# A minibinder against a DinB-like domain

A phenylalanine on a loop, flanked by charged and polar neighbors, marked the binding site on the target, a DinB-like domain-containing protein from Flavobacteriales. All structures and outcomes described here were predicted by a structural model and remain unverified.

Target sequence: MTEAQILSRQLDKARELTRWYLSLMKTCDPYKTFEFDGKRFNSVIWEVGHLAMSENFLVNYLTYGPATKEDWFKQFAMGGDNKVTEEYPDFKEVLNSFKQIHNSTIEHINSLTDQDLDKPTKKEFNVADIKTVRDVIIHAIRHESIHTGHLGWLCKLHGVKSV

Starting binder, 82 residues: SIEEKIEELYEMLNSGKATLEELEEFLEEIEEEFAELQEEAAESGSSEEEDEEIAELEVDIGVLEFMYNLRKAGNSPFAFLF

Predicted structure:
Amino acid sequence: MTEAQILSRQLDKARELTRWYLSLMKTCDPYKTFEFDGKRFNSVIWEVGHLAMSENFLVNYLTYGPATKEDWFKQFAMGGDNKVTEEYPDFKEVLNSFKQIHNSTIEHINSLTDQDLDKPTKKEFNVADIKTVRDVIIHAIRHESIHTGHLGWLCKLHGVKSV
Amino acid sequence: SIEEKIEELYEMLNSGKATLEELEEFLEEIEEEFAELQEEAAESGSSEEEDEEIAELEVDIGVLEFMYNLRKAGNSPFAFLF
Repeated sequence: MTEAQILSRQLDKARELTRWYLSLMKTCDPYKTFEFDGKRFNSVIWEVGHLAMSENFLVNYLTYGPATKEDWFKQFAMGGDNKVTEEYPDFKEVLNSFKQIHNSTIEHINSLTDQDLDKPTKKEFNVADIKTVRDVIIHAIRHESIHTGHLGWLCKLHGVKSV
Repeated sequence: SIEEKIEELYEMLNSGKATLEELEEFLEEIEEEFAELQEEAAESGSSEEEDEEIAELEVDIGVLEFMYNLRKAGNSPFAFLF
């Protein structure tokens, strides 16, 4: 297995748990928000949209891959109040993009050589010591896992019984 | 050009010298120019090549928005949650 194949496998394995949590919540309202002590948790749609947007920009674009844009990506950026509004897209649309972007991401990473992994990111990205294509992919694996954890909490808040 | 402004905003974001207000204003200027470009293309029609160029600019602007929002979150340990 090449380094790129190991990295893509790690990212896809992280997504496997994300997909499992989403399957457990398939009958839940993805727009529902929960509050504790006046603090709002992100909704299911926010987490899914955020992962789709982030993977598109962090992994596909910065690694010279096939990036796209959706009008709704800005709804799921950090720094907002993350309150569900009438401007939110349909969840089915977000979920489809989430799946399609990940398939493209895995295919793209699998095509990368060791030389590709050593290249600087397509645009300079001065966050968390991210300098190379490899660095971005390593960050993406961690980022997915953090948001998978958020979805695990959302399962509990929605009343999904553990097995 | 809009391309030159896009590159300048990337530099401003990465240097750390611009204020959040300056970054936001410049991003808004770019977004306004892009909206005018899209409107012009819709009114006059556009070639397949022009449509592809517009799509590439849109991706760049999306990345700039992403980087701006990350900068707005600051150096908090939660920057990676986004």

That phenylalanine, the target's Phe125, met the binder's third helix, which also lay against the target's Phe57 and Tyr61. The binder's first helix reached the target's Lys123, and its C-terminal tail approached several histidines. Each trial was compared with the reference, the best design up to that point.

## 1. p.Phe66Lys/p.Leu81Tyr

The binder's Phe66, in the third helix, rested against the target's Met53, Leu58 and Phe125. In the tail, Leu81 touched the target's Ile146 and hydrogen-bonded through its backbone to His147. With both mutations in place, predicted binding was far weaker than for the reference. The model could not place the variant reliably. Putting a charge in a hydrophobic pocket was a plausible cause, although Tyr81 may have contributed.

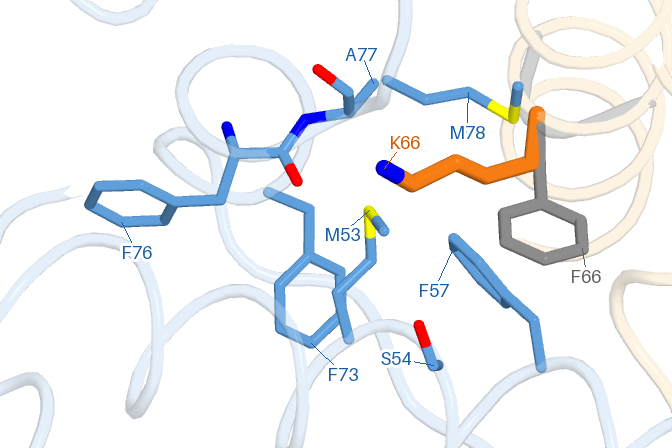
The p.Phe66Lys mutation overlaid on the reference pose, with the old side chain gray, the new one orange and target residues, including Met53, Phe57 and Met78, blue. Dashes in these pictures mark polar contacts in a single prediction; the description keeps to bonds found in a majority of the models.

## 2. p.Val59Met/p.Gly62Trp/p.Phe82Thr

In the third helix, Val59 touched the target's Tyr61, Ala67 and Thr68, while Gly62 grazed its Phe57 and Lys69. The terminal Phe82 touched the target's Met78, with a backbone hydrogen bond to His50. Together, the mutations did not appreciably alter predicted affinity. Met59 retained only the target's Tyr61, Trp62 reached its Phe73 and Lys74, and Thr82 kept just the backbone bond. Gains and losses may have cancelled.

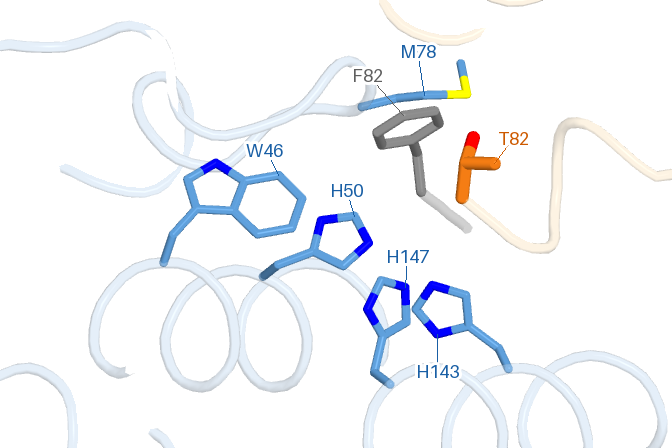
The p.Phe82Thr mutation near the target's Trp46, His50 and Met78.

## 3. p.Glu58Ala/p.Val63Phe

Both positions lay in the third helix. Glu58 formed a salt bridge with the target's Lys69 but sat near its like-charged Asp71, and Val63 touched the target's Phe57 and Tyr61. The pair greatly strengthened predicted binding, and the variant became the reference.

Ala58 still touched the target's Lys69, while Phe63 extended its contacts to the target's Leu62 and Lys123. The binder's Tyr10 also replaced Asn14 in bonding to the target's Glu124 backbone. Fuller hydrophobic packing and relief of charge repulsion were both plausible, but neither mutation was tested alone.

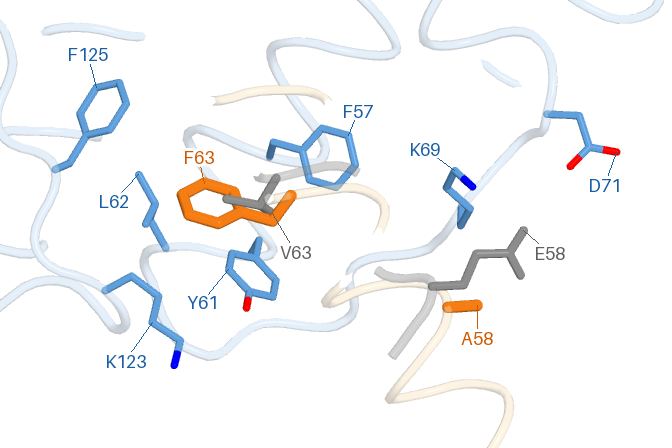
The p.Glu58Ala/p.Val63Phe mutations with the target's Phe57, Tyr61, Leu62, Lys69 and Asp71.

## 4. p.Ala73Tyr

The binder's Ala73, late in the third helix, touched the target's Met78. For p.Ala73Tyr, predicted binding held steady. Tyrosine kept that contact and added the target's Gly79, suggesting room for a ring but little reward for it.

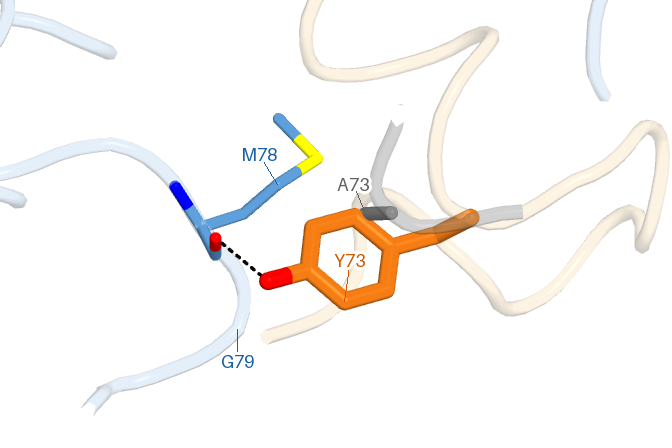
The p.Ala73Tyr mutation beside the target's Met78 and Gly79.

## 5. p.Met67Leu

Met67, in the binder's third helix, leaned on the target's Phe125. The binder carrying p.Met67Leu roughly matched the reference in predicted binding. Leucine met the same ring, so either nonpolar side chain apparently served.

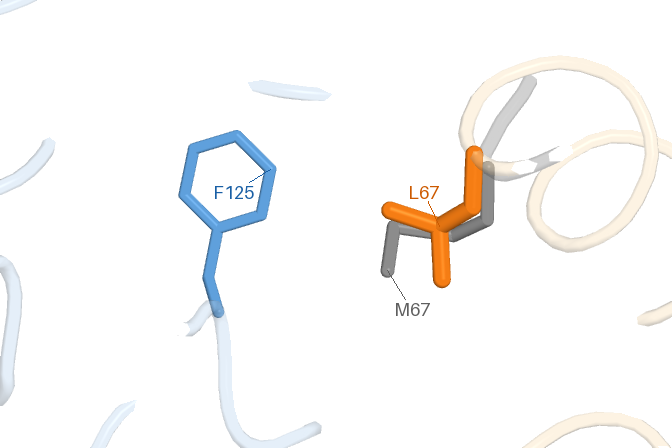
The p.Met67Leu mutation beside the target's Phe125.

## 6. p.Asn69Met

Asn69, on the same helix, contacted the target's Ala77. With p.Asn69Met in place, modelled binding was about the same as for the reference. Methionine preserved the contact, implying little preference for polarity here. Elsewhere, the binder's Glu31 and Glu65 gained salt bridges to the target's Lys74, while Met67 lost its contact with the target's Phe125.

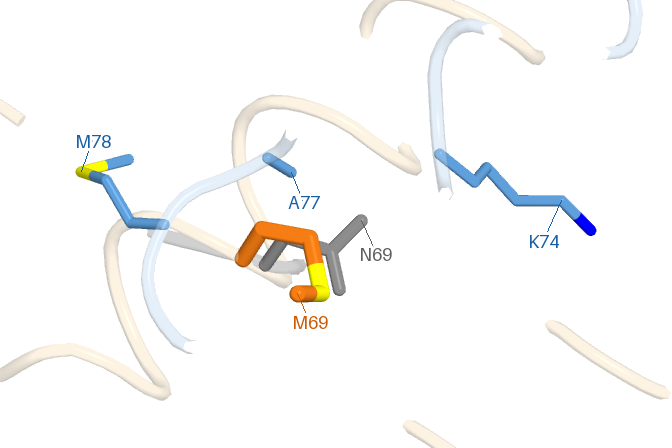
The p.Asn69Met mutation near the target's Lys74, Ala77 and Met78.

## 7. p.Val59Ile/p.Glu65Trp/p.Leu81Val

The binder's Val59 touched the target's Tyr61, Ala67 and Thr68, and its helical neighbor Glu65 formed a salt bridge with the target's Lys69. Leu81 lay against the target's His139, Arg142 and Ile146. These mutations did not noticeably change computed affinity. Ile59 kept valine's partners, Trp65 leaned on the target's Lys74, and Val81 retained only the target's Ile146. The lost contacts seemed dispensable or compensated.

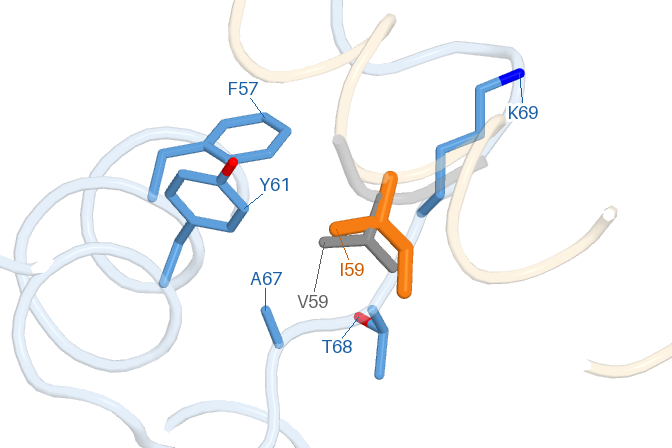
The p.Val59Ile mutation with the target's Tyr61, Ala67 and Thr68.

## 8. p.Asn14His/p.Phe80Met

Asn14, in the binder's first helix, only brushed the target's Glu124 and Asn126. Phe80, in the tail, touched the target's Val127, Ala128 and His139. The pair left predicted binding essentially unchanged. His14 hydrogen-bonded to the target's Glu124, and Met80 shifted toward its Leu58 and Phe125. The binder's Phe82 lost its bond to the target's His50, possibly offsetting any gain.

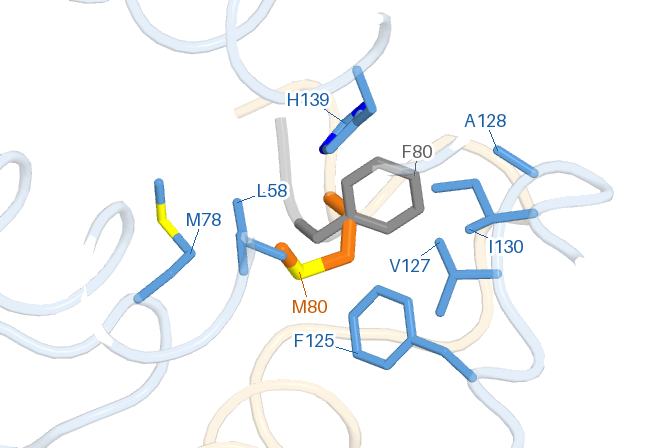
The p.Phe80Met mutation among the target's Leu58, Phe125, Val127 and His139.

## 9. p.Phe63Leu/p.Phe82Trp

The binder's Phe63 sat against the target's Phe57, Tyr61, Leu62 and Lys123, while Phe82 engaged the target's His50 and Met78. For this pair, predicted binding stayed level. Leu63 kept the same partners, suggesting that nonpolar bulk mattered more than aromaticity, whereas Trp82 only skimmed the surface. The binder's Asn14 also took over from Tyr10 in bonding to the target's Glu124 backbone.

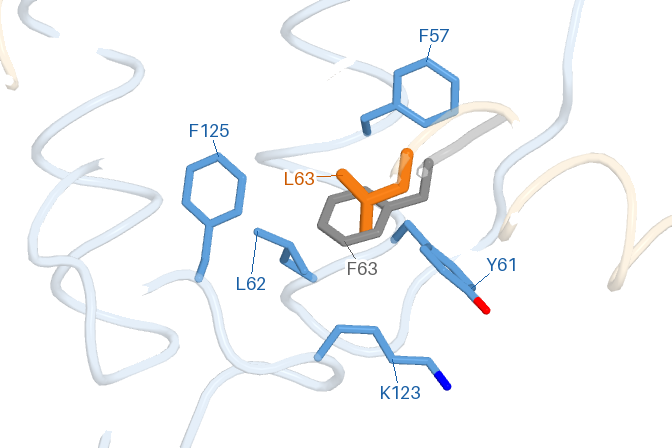
The p.Phe63Leu mutation with the target's Phe57, Tyr61, Leu62 and Lys123.

## 10. p.Ala58Asp

The binder's Ala58 touched the target's Lys69. The variant carrying p.Ala58Asp fell far short of the reference in predicted binding, and no dependable bound arrangement emerged. Charge alone seemed an incomplete explanation, since the starting design had docked with glutamate here. The shorter aspartate may have felt repulsion from the target's Asp71 without pairing well with Lys69, and it also suits helices poorly.

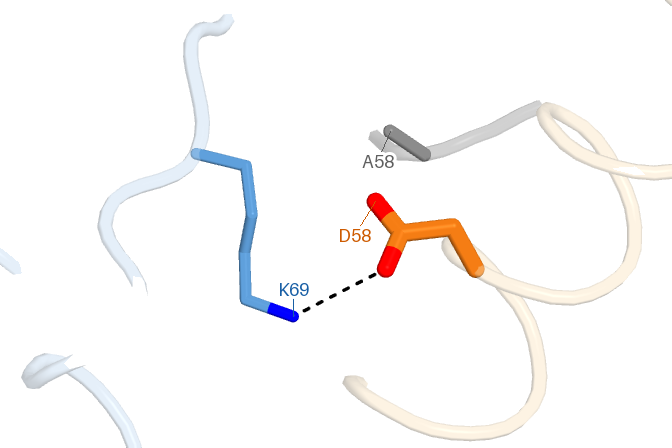
The p.Ala58Asp mutation near the target's Lys69.

## 11. p.Glu7Ser/p.Phe80Ala/p.Phe82Trp

Glu7, in the binder's first helix, formed a salt bridge with the target's Lys123. In the tail, Phe80 touched the target's Val127, Ala128 and His139, and Phe82 engaged its His50 and Met78. With these mutations in place, predicted binding was comparable to that of the reference. Ser7 had no lasting partner, Ala80 grazed the target's Met78, and Trp82 moved onto its Ile146. Neither the salt bridge nor the ring at position 80 appeared essential.

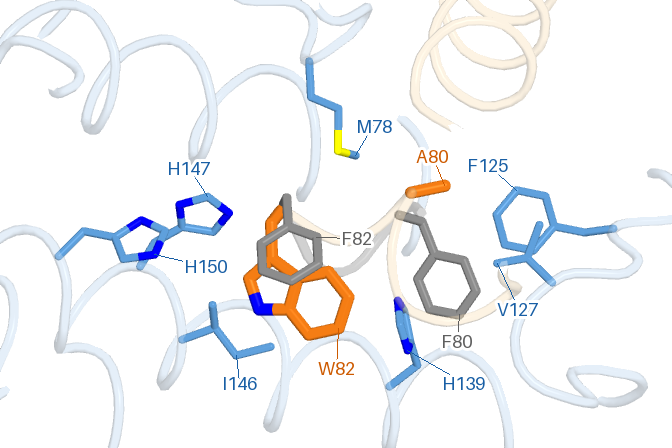
The p.Phe80Ala/p.Phe82Trp mutations near the target's Met78, His139 and Ile146.

## 12. p.Tyr10Val

Tyr10, in the binder's first helix, lay against the target's Lys123 and Glu124 and hydrogen-bonded to the latter's backbone. Within the binder, p.Tyr10Val increased predicted affinity, and this variant became the reference.

Val10 touched only the target's Lys123, while the binder's Asn14 regained hydrogen bonds to the backbone of the target's Glu124 and Asn126. The smaller side chain may have let the helix settle against this loop. However, the same bonds had returned in trial 9 without a net gain, so they were probably not the whole explanation.

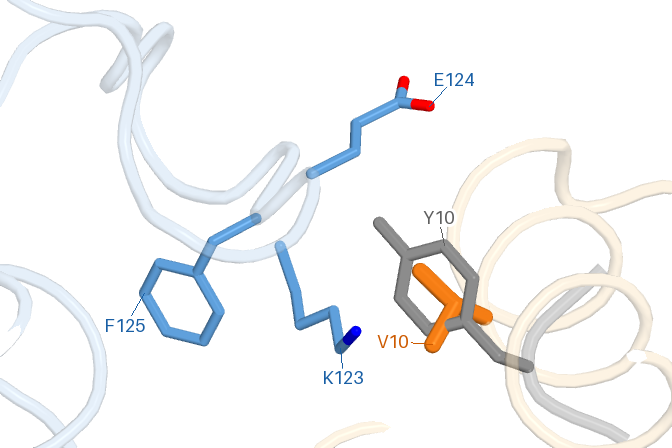
The p.Tyr10Val mutation beside the target's Lys123, Glu124 and Phe125.

## 13. p.Phe63Tyr/p.Glu65Lys

The binder's Phe63 now touched the target's Phe125 as well as Phe57, Tyr61, Leu62 and Lys123, while Glu65 only grazed the target's Lys69. The pair greatly weakened predicted binding. Tyr63 kept only the target's Phe57 and hydrogen-bonded to its Glu124 backbone, and Lys65 had no stable contact. The hydroxyl may have been ill suited to the nonpolar pocket, or the new charge repelled by the target's nearby lysines; the trial could not separate these effects.

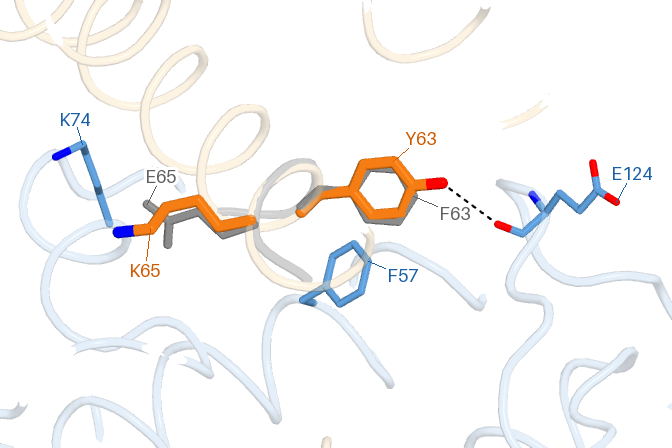
The p.Phe63Tyr/p.Glu65Lys mutations near the target's Phe57, Lys74 and Glu124, with the reference binder overlaid on the variant's pose.

## 14. p.Ala58Ser/p.Leu70Ile/p.Pro77Trp

In the third helix, Ala58 by now only brushed the target's Lys69, and Leu70 rested on the target's Phe125. Pro77, in the tail, had no persistent partner. For this combination, predicted binding was higher, and it became the reference.

Ser58 and Ile70 kept their predecessors' contacts, Trp77 skimmed the target's Ala128, and the binder's Phe80 gained contact with the target's Ile146. Replacing proline may have let the tail rearrange, but these modest changes did not clearly explain the gain or single out a mutation.

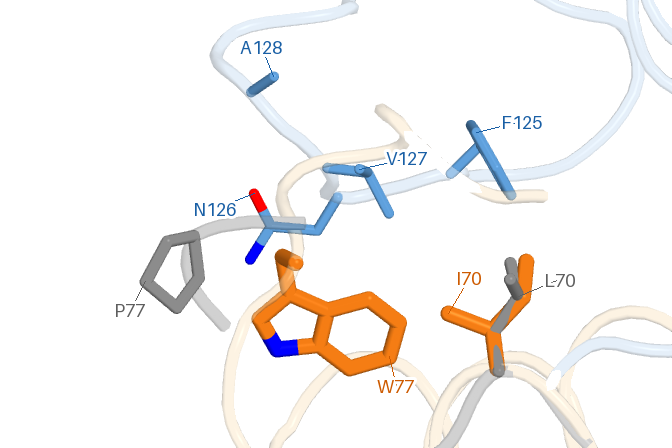
The p.Leu70Ile/p.Pro77Trp mutations near the target's Phe125, Val127 and Ala128.

## 15. p.Val59Ile

The binder's Val59 still touched the target's Tyr61, Ala67 and Thr68. The variant carrying p.Val59Ile performed much like the reference in predicted binding. As in trial 7, isoleucine kept the same partners, its extra carbon apparently adding little.

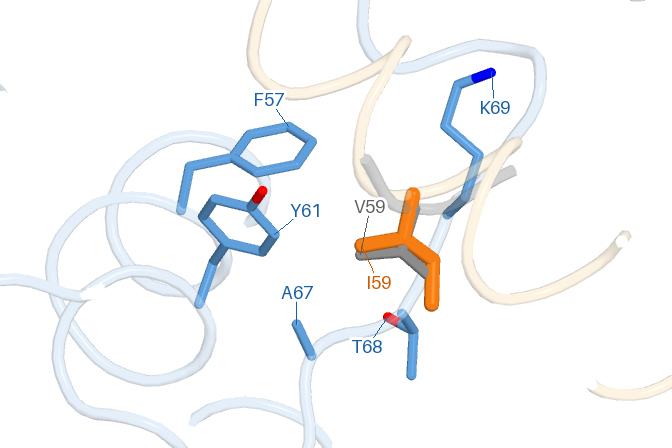
The p.Val59Ile mutation with the target's Phe57, Tyr61, Ala67 and Thr68.

## What the predictions favored

The best design came from trial 14 and carried p.Tyr10Val/p.Glu58Ser/p.Val63Phe/p.Leu70Ile/p.Pro77Trp relative to the start. Its predicted binding was far stronger than the starting binder's, and its interface was modelled with confidence.

Final binder: SIEEKIEELVEMLNSGKATLEELEEFLEEIEEEFAELQEEAAESGSSEEEDEEIAELSVDIGFLEFMYNIRKAGNSWFAFLF

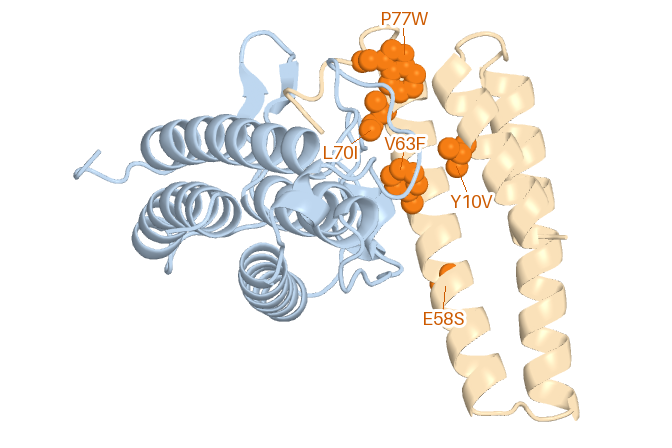
The final complex, with the target pale blue, the binder pale orange and side chains differing from the start as orange spheres.

The predictions favored a nonpolar face on the binder's third helix. Phe63, Phe66, Met67 and Ile70 gathered around the target's Phe125, with Phe63 and Phe66 also covering its Phe57 and neighboring leucines. Leucine was tolerated at binder positions 63 and 67. Valine or isoleucine suited position 59, beside the target's Tyr61, to which the binder's Asp60 hydrogen-bonded.

Around this core, the model preferred valine to tyrosine at binder position 10, with Asn14 bonding to the target's loop backbone. The best designs had a small, uncharged residue at position 58. Positions 69 and 73 and the tail accepted varied side chains, and added contacts there did not reliably improve predicted binding.

The clearest thing to avoid was aspartate at binder position 58. Lysine at 66 with tyrosine at 81, and tyrosine at 63 with lysine at 65, were disfavored as pairs, consistent with keeping charges and hydroxyls out of the hydrophobic center.